# Shaping an antibody against the PUB22 U-box

The target is the U-box domain of the Arabidopsis thaliana E3 ubiquitin-protein ligase PUB22: EIPSFFLCPISLDIMKDPVIVSTGITYDRESIEKWLFSGKKNSCPVTKQVITETDLTPNHTLRRLIQSWCTLNASY

The starting antibody Fv, with heavy (HC) and light (LC) chains each numbered sequentially, is: VH: EVQLEESGPELVKPGASVKISCKASGYTFPFTTYNWLRQKPGQGLEWIGWVVEGQTEYNEKFKDKATLTADTSSSIVYMHLSSLTSDDNAVYFCTRSLGVLGRYYWGEGTLLTVSS VL: DILMTQTPLSLPVSLGDQASISCRSSQSLSDDPEFIDFEWYLQKPGQSPTLLIYKVSSRESGVPDRFSGSGSGTDFTLKISRVEAEDLGVYYCFQDDATPFTFGAGTKLEVK

Predicted starting complex, target first:
């Protein structure tokens, strides 16, 4: 069973490169970049609040947790 | 399956307050957004506000009427409505997001009747 | 605030007819159909609204293929190819692109 915290709120897939936006919510980089740039959105997908910075901060702890879980489950 | 259970109907006197609850069950989507909405008899739908991860945003129309809170450990969200009048007679719905693009599950609604 | 204007407000039909409902937003919604925050709901008397279409044209699970949505920018349309008795009720368009989230006034689909 995949923990829900490992899933990107946009794609609902396990995150490969989790990044935090200014609202404190973490997304997979590929998904949030597509939302912001291809979708021409300037808002957090979850809260709909405007993201005042477009710098996407890596969530290193979450990435490590996901990688550890995937190693134990061999398929991810 | 995702389910939302709202508290039962409320009959209150003018000037009173009421607290309506909405309990979520089923699989959790990360950073689930809960919305509250109102539908007066024979009228359309109005968005009151949302709560997600302890943050709230309100429709300006309801800012002085409604207060939204959540108990994330029990997956229950609450709406407190104050200073009730007959203008507040309505069915109040809660919703729960399944994602970021418009897929919401709706509660059954809570009928609020403010009588003299 | 984004105003959602539905037309018609009342749509009498005979069962088996095609029905078409229009919704116009006061501001352009997203350009990208993958990320557009626009939905259609059906509300039957005494019930909660039920999601029919999200992202303008994607049918929710369990919704018959006689329902189709289309549109972009400010103009959106819901079509029902053959109206059945279970389709009667009030249809609402809804945007959740920007707060406050807003609904159209509703279109009552009813038998002539």
């Amino acid at each position: 069973e995949i923990p829900s915290f490992f899933l990107c709120p946009i794609s609902l897939d396990i995150m490969k490169d989790p990044v935090i936006v200014s609202t404190g919510i973490t997304y997979d980089r590929e998904s949030i970049e597509k939302w912001l740039f291809s979708g021409k959105k300037n808002s957090c997908p979850v809260t709909k609040q405007v993201i005042t910075e477009t710098d996407l901060t890596p969530n290193h702890t979450l990435r490590r947790l996901i990688q550890s879980w995937c190693t134990l489950n061999a398929s991810y | 399956e995702v389910q939302l259970e709202e508290s039962g109907p409320e009959l209150v006197k003018p000037g009173a307050s009421v607290k309506i609850s909405c309990k979520a069950s089923g699989y959790t989507f990360p950073f689930t957004t809960y919305n509250w909405l109102r539908q007066k008899p024979g009228q359309g739908l109005e968005w009151i506000g949302w709560v997600v991860e302890g943050q709230t945003e309100y429709n300006e129309k309801f800012k002085d009427k409604a207060t939204l809170t959540a108990d994330t450990s029990s997956s229950i969200v609450y709406m407190h409505l104050s200073s009730l009048t007959s203008d507040d007679n309505a069915v109040y719905f809660c919703t729960r997001s399944l994602g970021v693009l418009g897929r919401y599950y709706w509660g059954e609604g809570t009928l609020l009747t403010v009588s003299s | 605030d984004i105003l959602m204007t539905q037309t018609p407000l009342s749509l009498p039909v005979s069962l088996g007819d095609q029905a078409s409902i229009s919704c116009r937003s006061s501001q352009s919604l997203s350009d990208d159909p993958e990320f557009i925050d626009f939905e259609w709901y059906l509300q039957k008397p005494g019930q909660s609204p039920t999601l029919l279409i999200y992202k303008v044209s994607s049918r929710e699970s369990g919704v018959p293929d006689r329902f189709s949505g289309s549109g972009s920018g400010t103009d959106f349309t819901l079509k029902i190819s053959r109206v059945e008795a279970e389709d009667l009720g009030v249809y609402y368009c809804f945007q959740d692109d920007a707060t406050p989230f807003t609904f159209g006034a509703g279109t009552k689909l009813e038998v002539k």

All structures and binding effects here are computed rather than measured, and may be mistaken.

## The first heavy and light loops

HC Pro30 rests against target Ser4, and LC Phe101 against target Lys48. Do HC Pro30Tyr and LC Phe101Tyr compromise recognition? No, predicted recognition improves, and this candidate becomes the incumbent, the design that further substitutions build on. Both tyrosines keep the old contacts, and HC Tyr30 adds target Phe5 and a hydrogen bond to the Thr26 backbone. That longer reach may explain the gain, though neither substitution is tested alone.

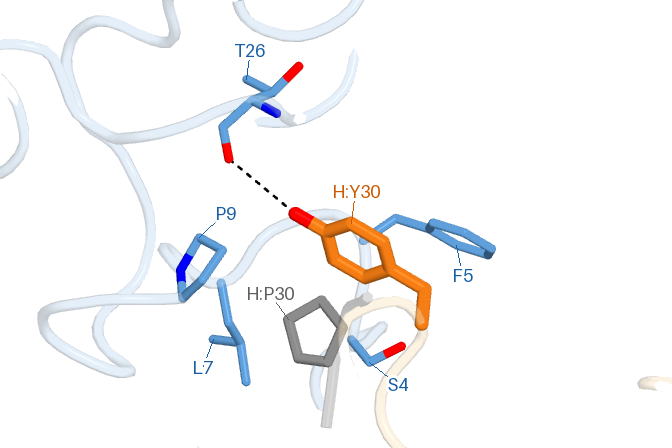
HC Pro30Tyr near target Ser4, Phe5 and Thr26, with the old side chain gray, the new one orange and target residues blue. The close-ups each come from a single predicted structure, whose polar contacts are dashed; a bond that most other predictions lack is treated as absent in the text.

LC Glu34 and LC Asp97 form salt bridges with target Lys34 and Lys41, respectively. What do LC Glu34Trp and LC Asp97Trp do to affinity? They lower predicted affinity sharply. The antibody cannot be placed reliably, so its new contacts are unknown, but bulky neutral rings cannot supply the same charge pairing.

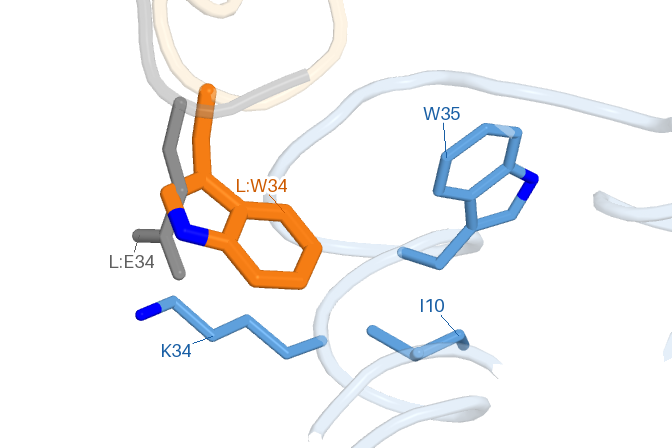
LC Glu34Trp, overlaid on the earlier pose, near target Lys34 and Trp35.

LC Ser30 touches target Gly39 and Lys41, LC Asp32 meets target Gly39, and LC Asp37 pairs with target Lys41 and Lys48. Is a candidate with LC Ser30Pro, Asp32Asn and Asp37Leu worth pursuing? Yes, it is predicted to bind better and becomes the incumbent. The proline stays against target Lys41, the asparagine hydrogen-bonds to the target Ser38 backbone, and the leucine meets target Trp35. Nonpolar packing, perhaps with a stiffer loop, seems to help offset the lost salt bridges.

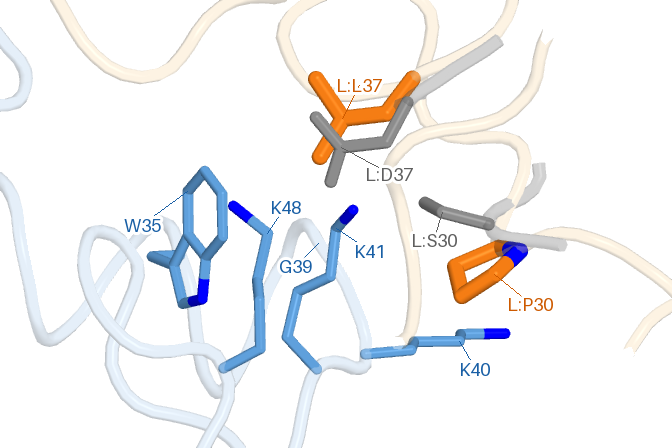
LC Asp37Leu and Ser30Pro beside target Trp35, Gly39, Lys41 and Lys48.

HC Phe31 nestles against target Leu7, Pro9 and Leu12, while LC Thr99 touches target Lys48. Do HC Phe31Tyr and LC Thr99Ser compromise recognition? Yes, modelled recognition suffers. The tyrosine keeps target Pro9 but shifts toward Ile25 and Val46, and the serine has no lasting contact. Either the shifted ring or the missing threonine methyl could be responsible.

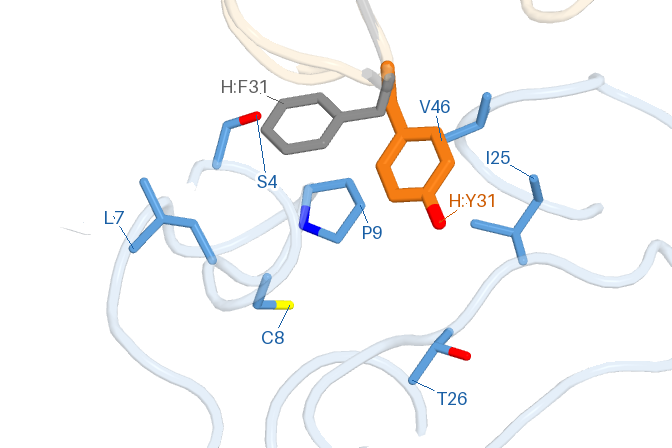
HC Phe31Tyr among target Leu7, Pro9, Ile25 and Val46.

HC Leu101 only grazes target Trp35. What does HC Leu101Val, paired with the same HC Phe31Tyr, do to affinity? The pair lowers it in the prediction. The tyrosine again leaves target Leu7 and Leu12, the shorter valine loses touch, and neighboring HC Val100 comes off target Trp35. Poorer hydrophobic packing is a plausible cause.

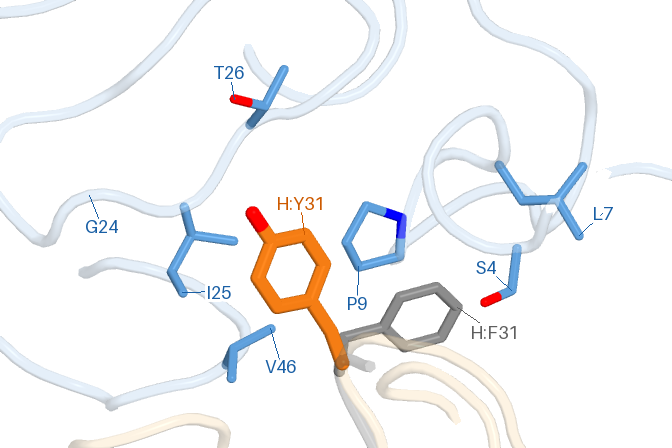
HC Phe31Tyr near target Leu7, Pro9 and Ile25.

## The lysines and the hydrophobic patch

HC Tyr27 has no stable partner, whereas LC Glu34 pairs with target Lys34. Is the combination of HC Tyr27Asp and LC Glu34Ile worth pursuing? No, it is expected to bind worse. The aspartate finds no partner either, and the isoleucine merely brushes the lysine. The lost salt bridge is the likeliest cost, although HC contacts also shift.

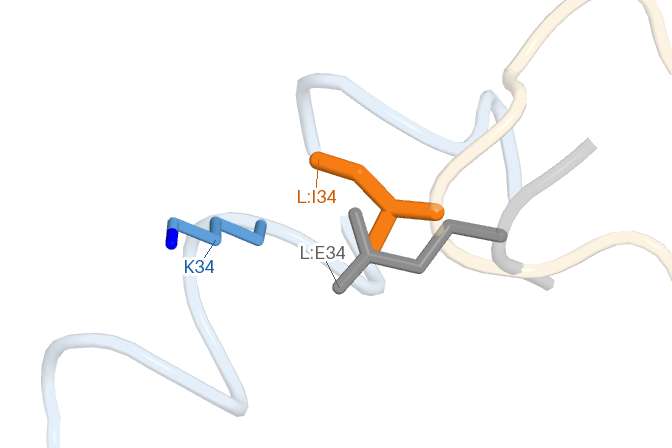
LC Glu34Ile beside target Lys34.

LC Asp96 skims target Lys48, and LC Tyr101 lies against it. Do LC Asp96Glu and Tyr101Thr compromise recognition? Yes, computed recognition weakens. The glutamate gains a salt bridge to that lysine, but the threonine loses contact and LC Glu34 parts from target Lys34. A new charge pair apparently cannot repay those losses.

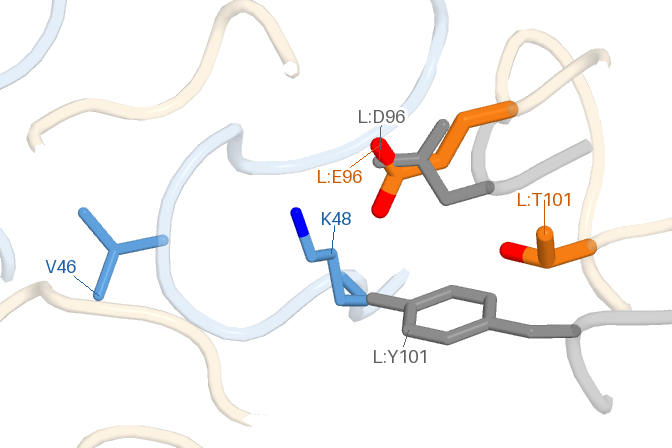
LC Tyr101Thr and Asp96Glu near target Val46 and Lys48.

HC Val100 sits among target Pro9, Ile10, Trp35, Pro45 and Val46, with HC Leu101 and LC Leu37 also reaching that tryptophan. What happens to affinity with HC Val100Gly, HC Leu101Gly and LC Leu37Pro? Predicted affinity falls steeply. Of their contacts, all that remains is a new backbone hydrogen bond between HC Gly100 and target Pro9. The glycines probably uncover the hydrophobic patch and loosen the loop.

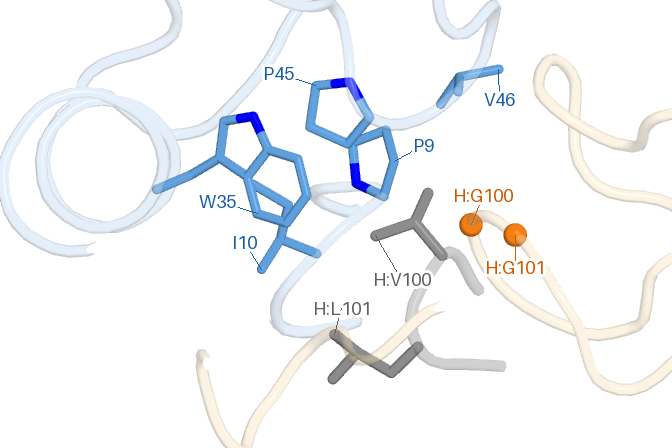
HC Val100Gly and Leu101Gly by target Pro9, Ile10, Trp35, Pro45 and Val46.

HC Thr28 brushes target Ser4, HC Phe31 lies by target Leu7, Pro9 and Leu12, and LC Asp97 pairs with target Lys41. Are HC Thr28His, HC Phe31Leu and LC Asp97Gln worth pursuing? No, modelled binding is worse. The histidine stays marginal, and the leucine moves toward target Ile25 and Val46. The glutamine offers the lysine only a neutral hydrogen bond, which may be a poor exchange for a salt bridge.

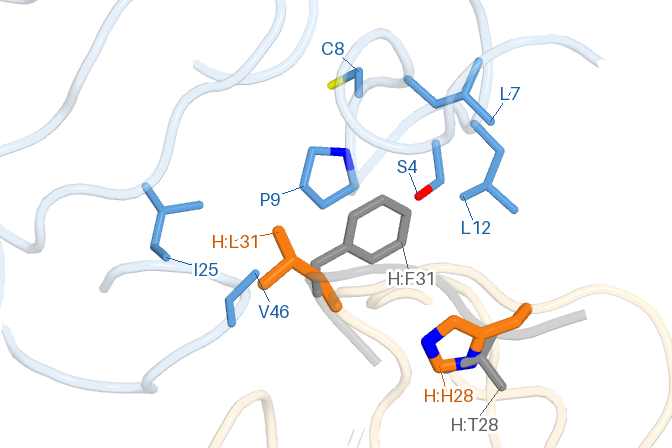
HC Phe31Leu and Thr28His near target Ser4, Pro9, Ile25 and Val46.

HC Thr33 hardly reaches target Val46, and LC Asp97 still pairs with target Lys41. Do HC Thr33Pro and LC Asp97Glu compromise recognition? No, predicted recognition improves, giving a new incumbent. The proline settles against the valine, while the longer glutamate keeps the salt bridge and also lies along the lysine. Both may improve the fit. Nearby, HC Val100 gains a backbone hydrogen bond to target Pro9, and HC Phe31 leaves target Pro9 and Leu12.

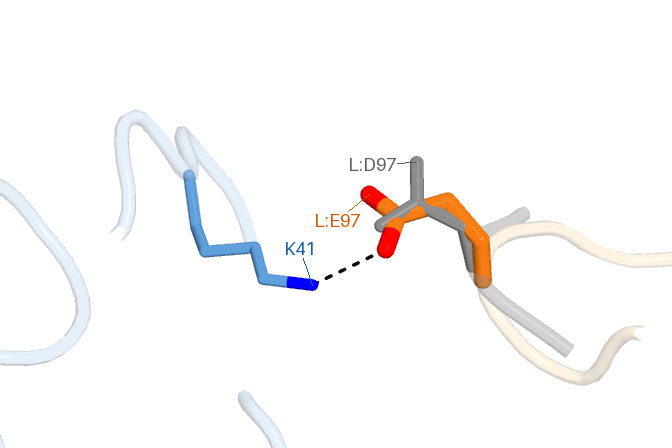
LC Asp97Glu beside target Lys41.

HC Val52 grazes target Val46, LC Leu37 now skims target Trp35, Lys41 and Lys48, and LC Tyr101 leans on target Lys48. What do HC Val52Asp, LC Leu37Arg and LC Tyr101Gly do to affinity? They greatly lower computed affinity. The aspartate and glycine make little or no contact. The arginine reaches target Trp35 and the Pro45 backbone, but brings positive charge close to target Lys41, so repulsion probably compounds the lost packing.

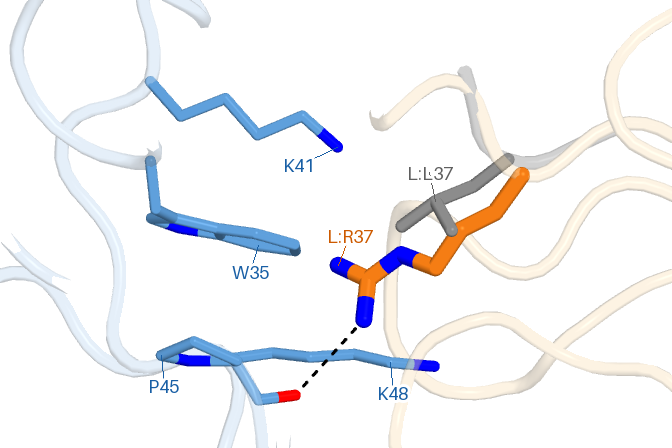
LC Leu37Arg among target Trp35, Lys41, Pro45 and Lys48.

HC Phe31 now rests on target Phe5, and LC Thr99 on target Lys48. Is a candidate with HC Phe31Tyr and LC Thr99Asn worth pursuing? Not for binding, which is predicted to stay about the same, so the incumbent stands. The new side chains hydrogen-bond to the backbones of target Phe5 and Thr47, respectively. These bonds may simply replace ones to water.

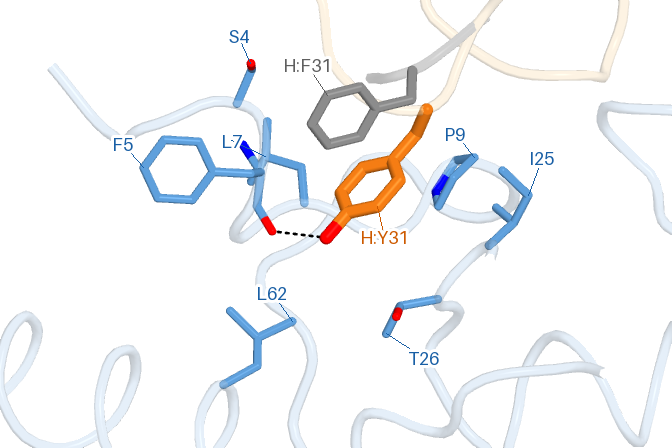
HC Phe31Tyr near target Phe5 and Pro9.

HC Gly99 skims target Pro9 and Leu12, LC Phe35 covers target Lys34, Trp35 and Gly39, and LC Glu97 holds target Lys41. Do HC Gly99Ser, LC Phe35Leu and LC Glu97Asp compromise recognition? Yes, it is predicted to decline. The serine meets target Leu12, but the leucine misses target Gly39 and the aspartate keeps only the salt bridge. The smaller LC side chains seem to cover this surface less well.

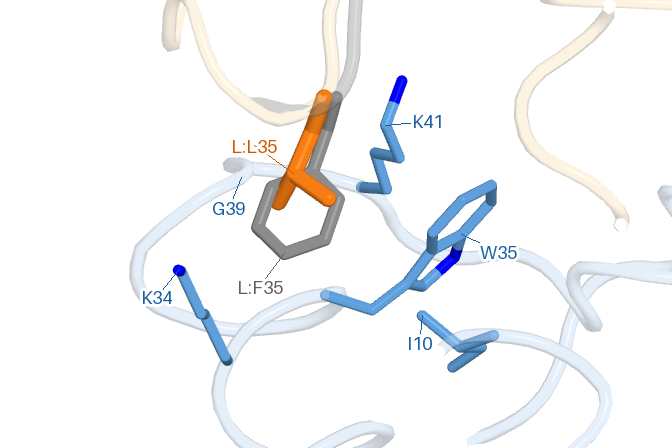
LC Phe35Leu beside target Lys34, Trp35 and Gly39.

HC Val100 fits against target Pro9, Ile10, Pro45 and Val46, while LC Thr99 touches target Lys48. What do HC Val100Tyr and LC Thr99Val do to affinity? Modelled affinity drops sharply. LC Val99 keeps its contact, but the tyrosine loses target Ile10 and the backbone bond to target Pro9. Its ring is probably too large for this spot.

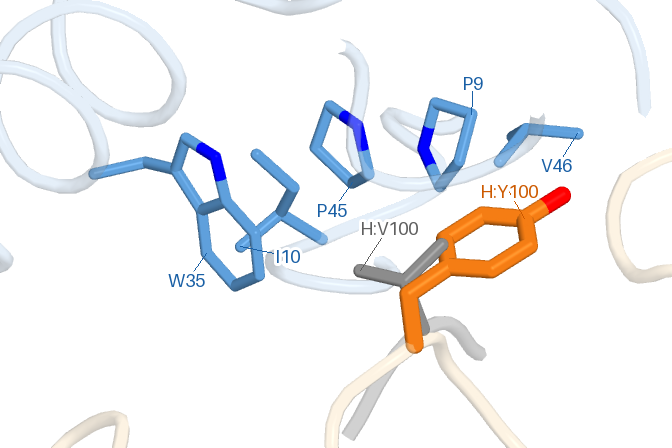
HC Val100Tyr among target Pro9, Ile10, Pro45 and Val46.

## The edges of the interface

HC Gln55 lightly touches target Thr23, Ile25 and Thr47, and HC Leu98 grazes target Leu12. Are HC Gln55His and Leu98Phe worth pursuing? No, the candidate is expected to bind worse. The histidine loses touch and the phenylalanine stays peripheral. Some packing elsewhere on target Trp35 and Lys41 disappears, but the contacts give no clear explanation.

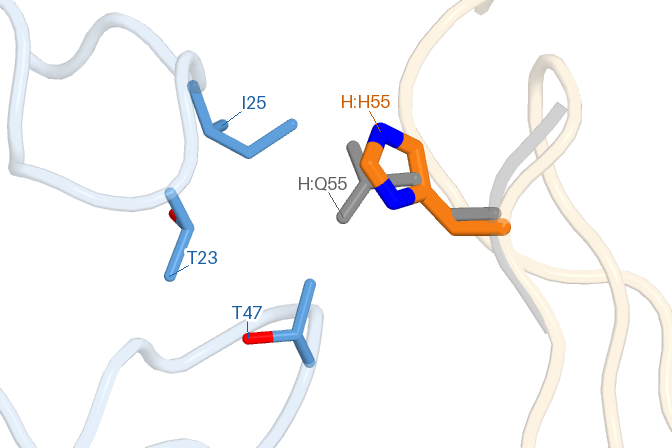
HC Gln55His near target Thr23, Ile25 and Thr47.

LC Pro30 rests on target Lys41, and LC Glu34 pairs with target Lys34. Do LC Pro30Leu and Glu34Arg compromise recognition? Yes, severely, according to the prediction. The leucine makes only glancing contacts, and the arginine sits close to target Lys34. Turning attraction into repulsion is the probable main cost.

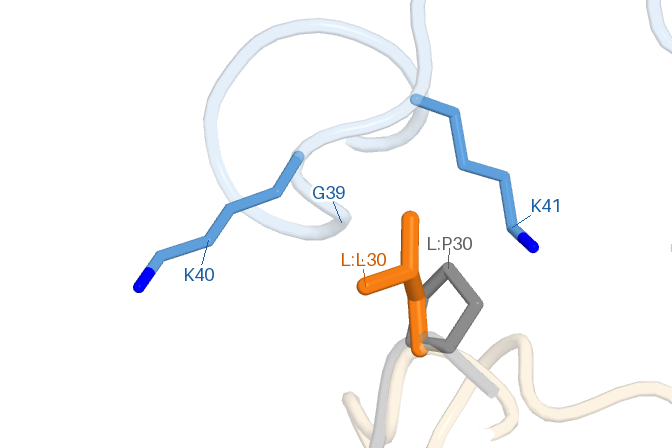
LC Pro30Leu beside target Gly39, Lys40 and Lys41.

With LC Pro30 on target Lys41 and the LC Asp96 backbone bonded to target Lys48, what do LC Pro30Gln and Asp96Gln do to affinity? They lower predicted affinity. LC Gln30 hydrogen-bonds to the target Gly39 backbone, but LC Gln96 only brushes its lysine, and LC Phe35 loses its backbone bond to target Lys41. The proline may help hold its loop in shape.

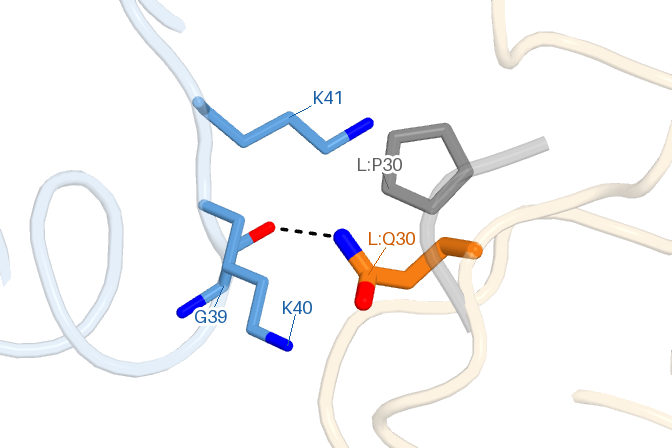
LC Pro30Gln beside target Gly39, Lys40 and Lys41.

HC Phe31 touches target Phe5, while LC Asn32 contacts target Ser38 and Gly39. Are HC Phe31Tyr and LC Asn32Asp worth pursuing? Not for binding, which is essentially unchanged in the model, so the incumbent stays. The tyrosine gains a bond to the target Phe5 backbone as the aspartate loses one to target Ser38. The effects may cancel, or both may be small.

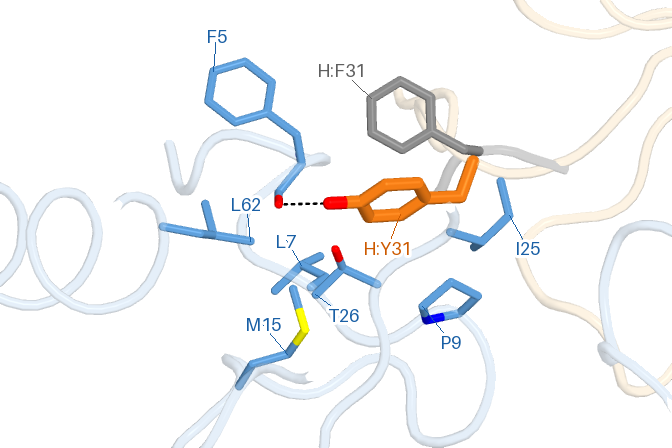
HC Phe31Tyr near target Phe5, Leu7 and Pro9.

## The whole interface

The best design carries HC Pro30Tyr and Thr33Pro with LC Ser30Pro, Asp32Asn, Asp37Leu, Asp97Glu and Phe101Tyr. It has a confidently modelled interface and is predicted to bind far better than the start.

Its sequence is: VH: EVQLEESGPELVKPGASVKISCKASGYTFYFTPYNWLRQKPGQGLEWIGWVVEGQTEYNEKFKDKATLTADTSSSIVYMHLSSLTSDDNAVYFCTRSLGVLGRYYWGEGTLLTVSS VL: DILMTQTPLSLPVSLGDQASISCRSSQSLPDNPEFILFEWYLQKPGQSPTLLIYKVSSRESGVPDRFSGSGSGTDFTLKISRVEAEDLGVYYCFQDEATPYTFGAGTKLEVK

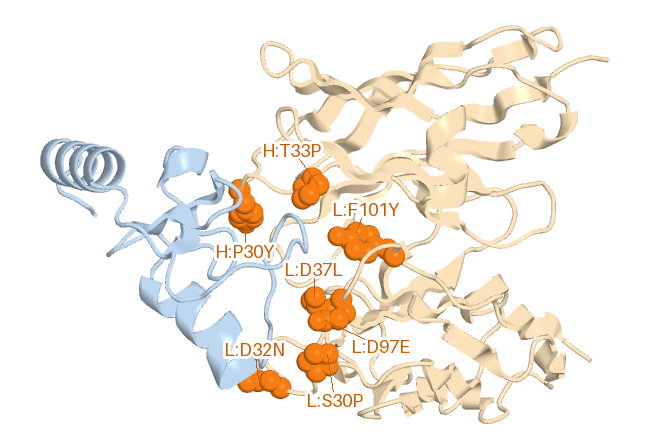
The final complex, with the target pale blue, the binder pale orange and substituted side chains as orange spheres.

The predictions favor compact nonpolar side chains on the target's hydrophobic patch: HC Val100 against target Pro9, Ile10, Pro45 and Val46, HC Pro33 on target Val46, and HC Leu101 and LC Leu37 near target Trp35. They also favor acids at LC 34 and LC 97, facing target Lys34 and Lys41. Aromatic rings at HC 30, LC 35 and LC 101, along with LC Pro30, complete the packing. At HC 31, tyrosine brings no predicted gain over phenylalanine in any pairing tried.

Because substitutions come in groups, these individual preferences are inferences. They argue against positive charge beside the target's lysines, glycine or a bulky ring at HC 100, and giving up established packing for an extra polar contact.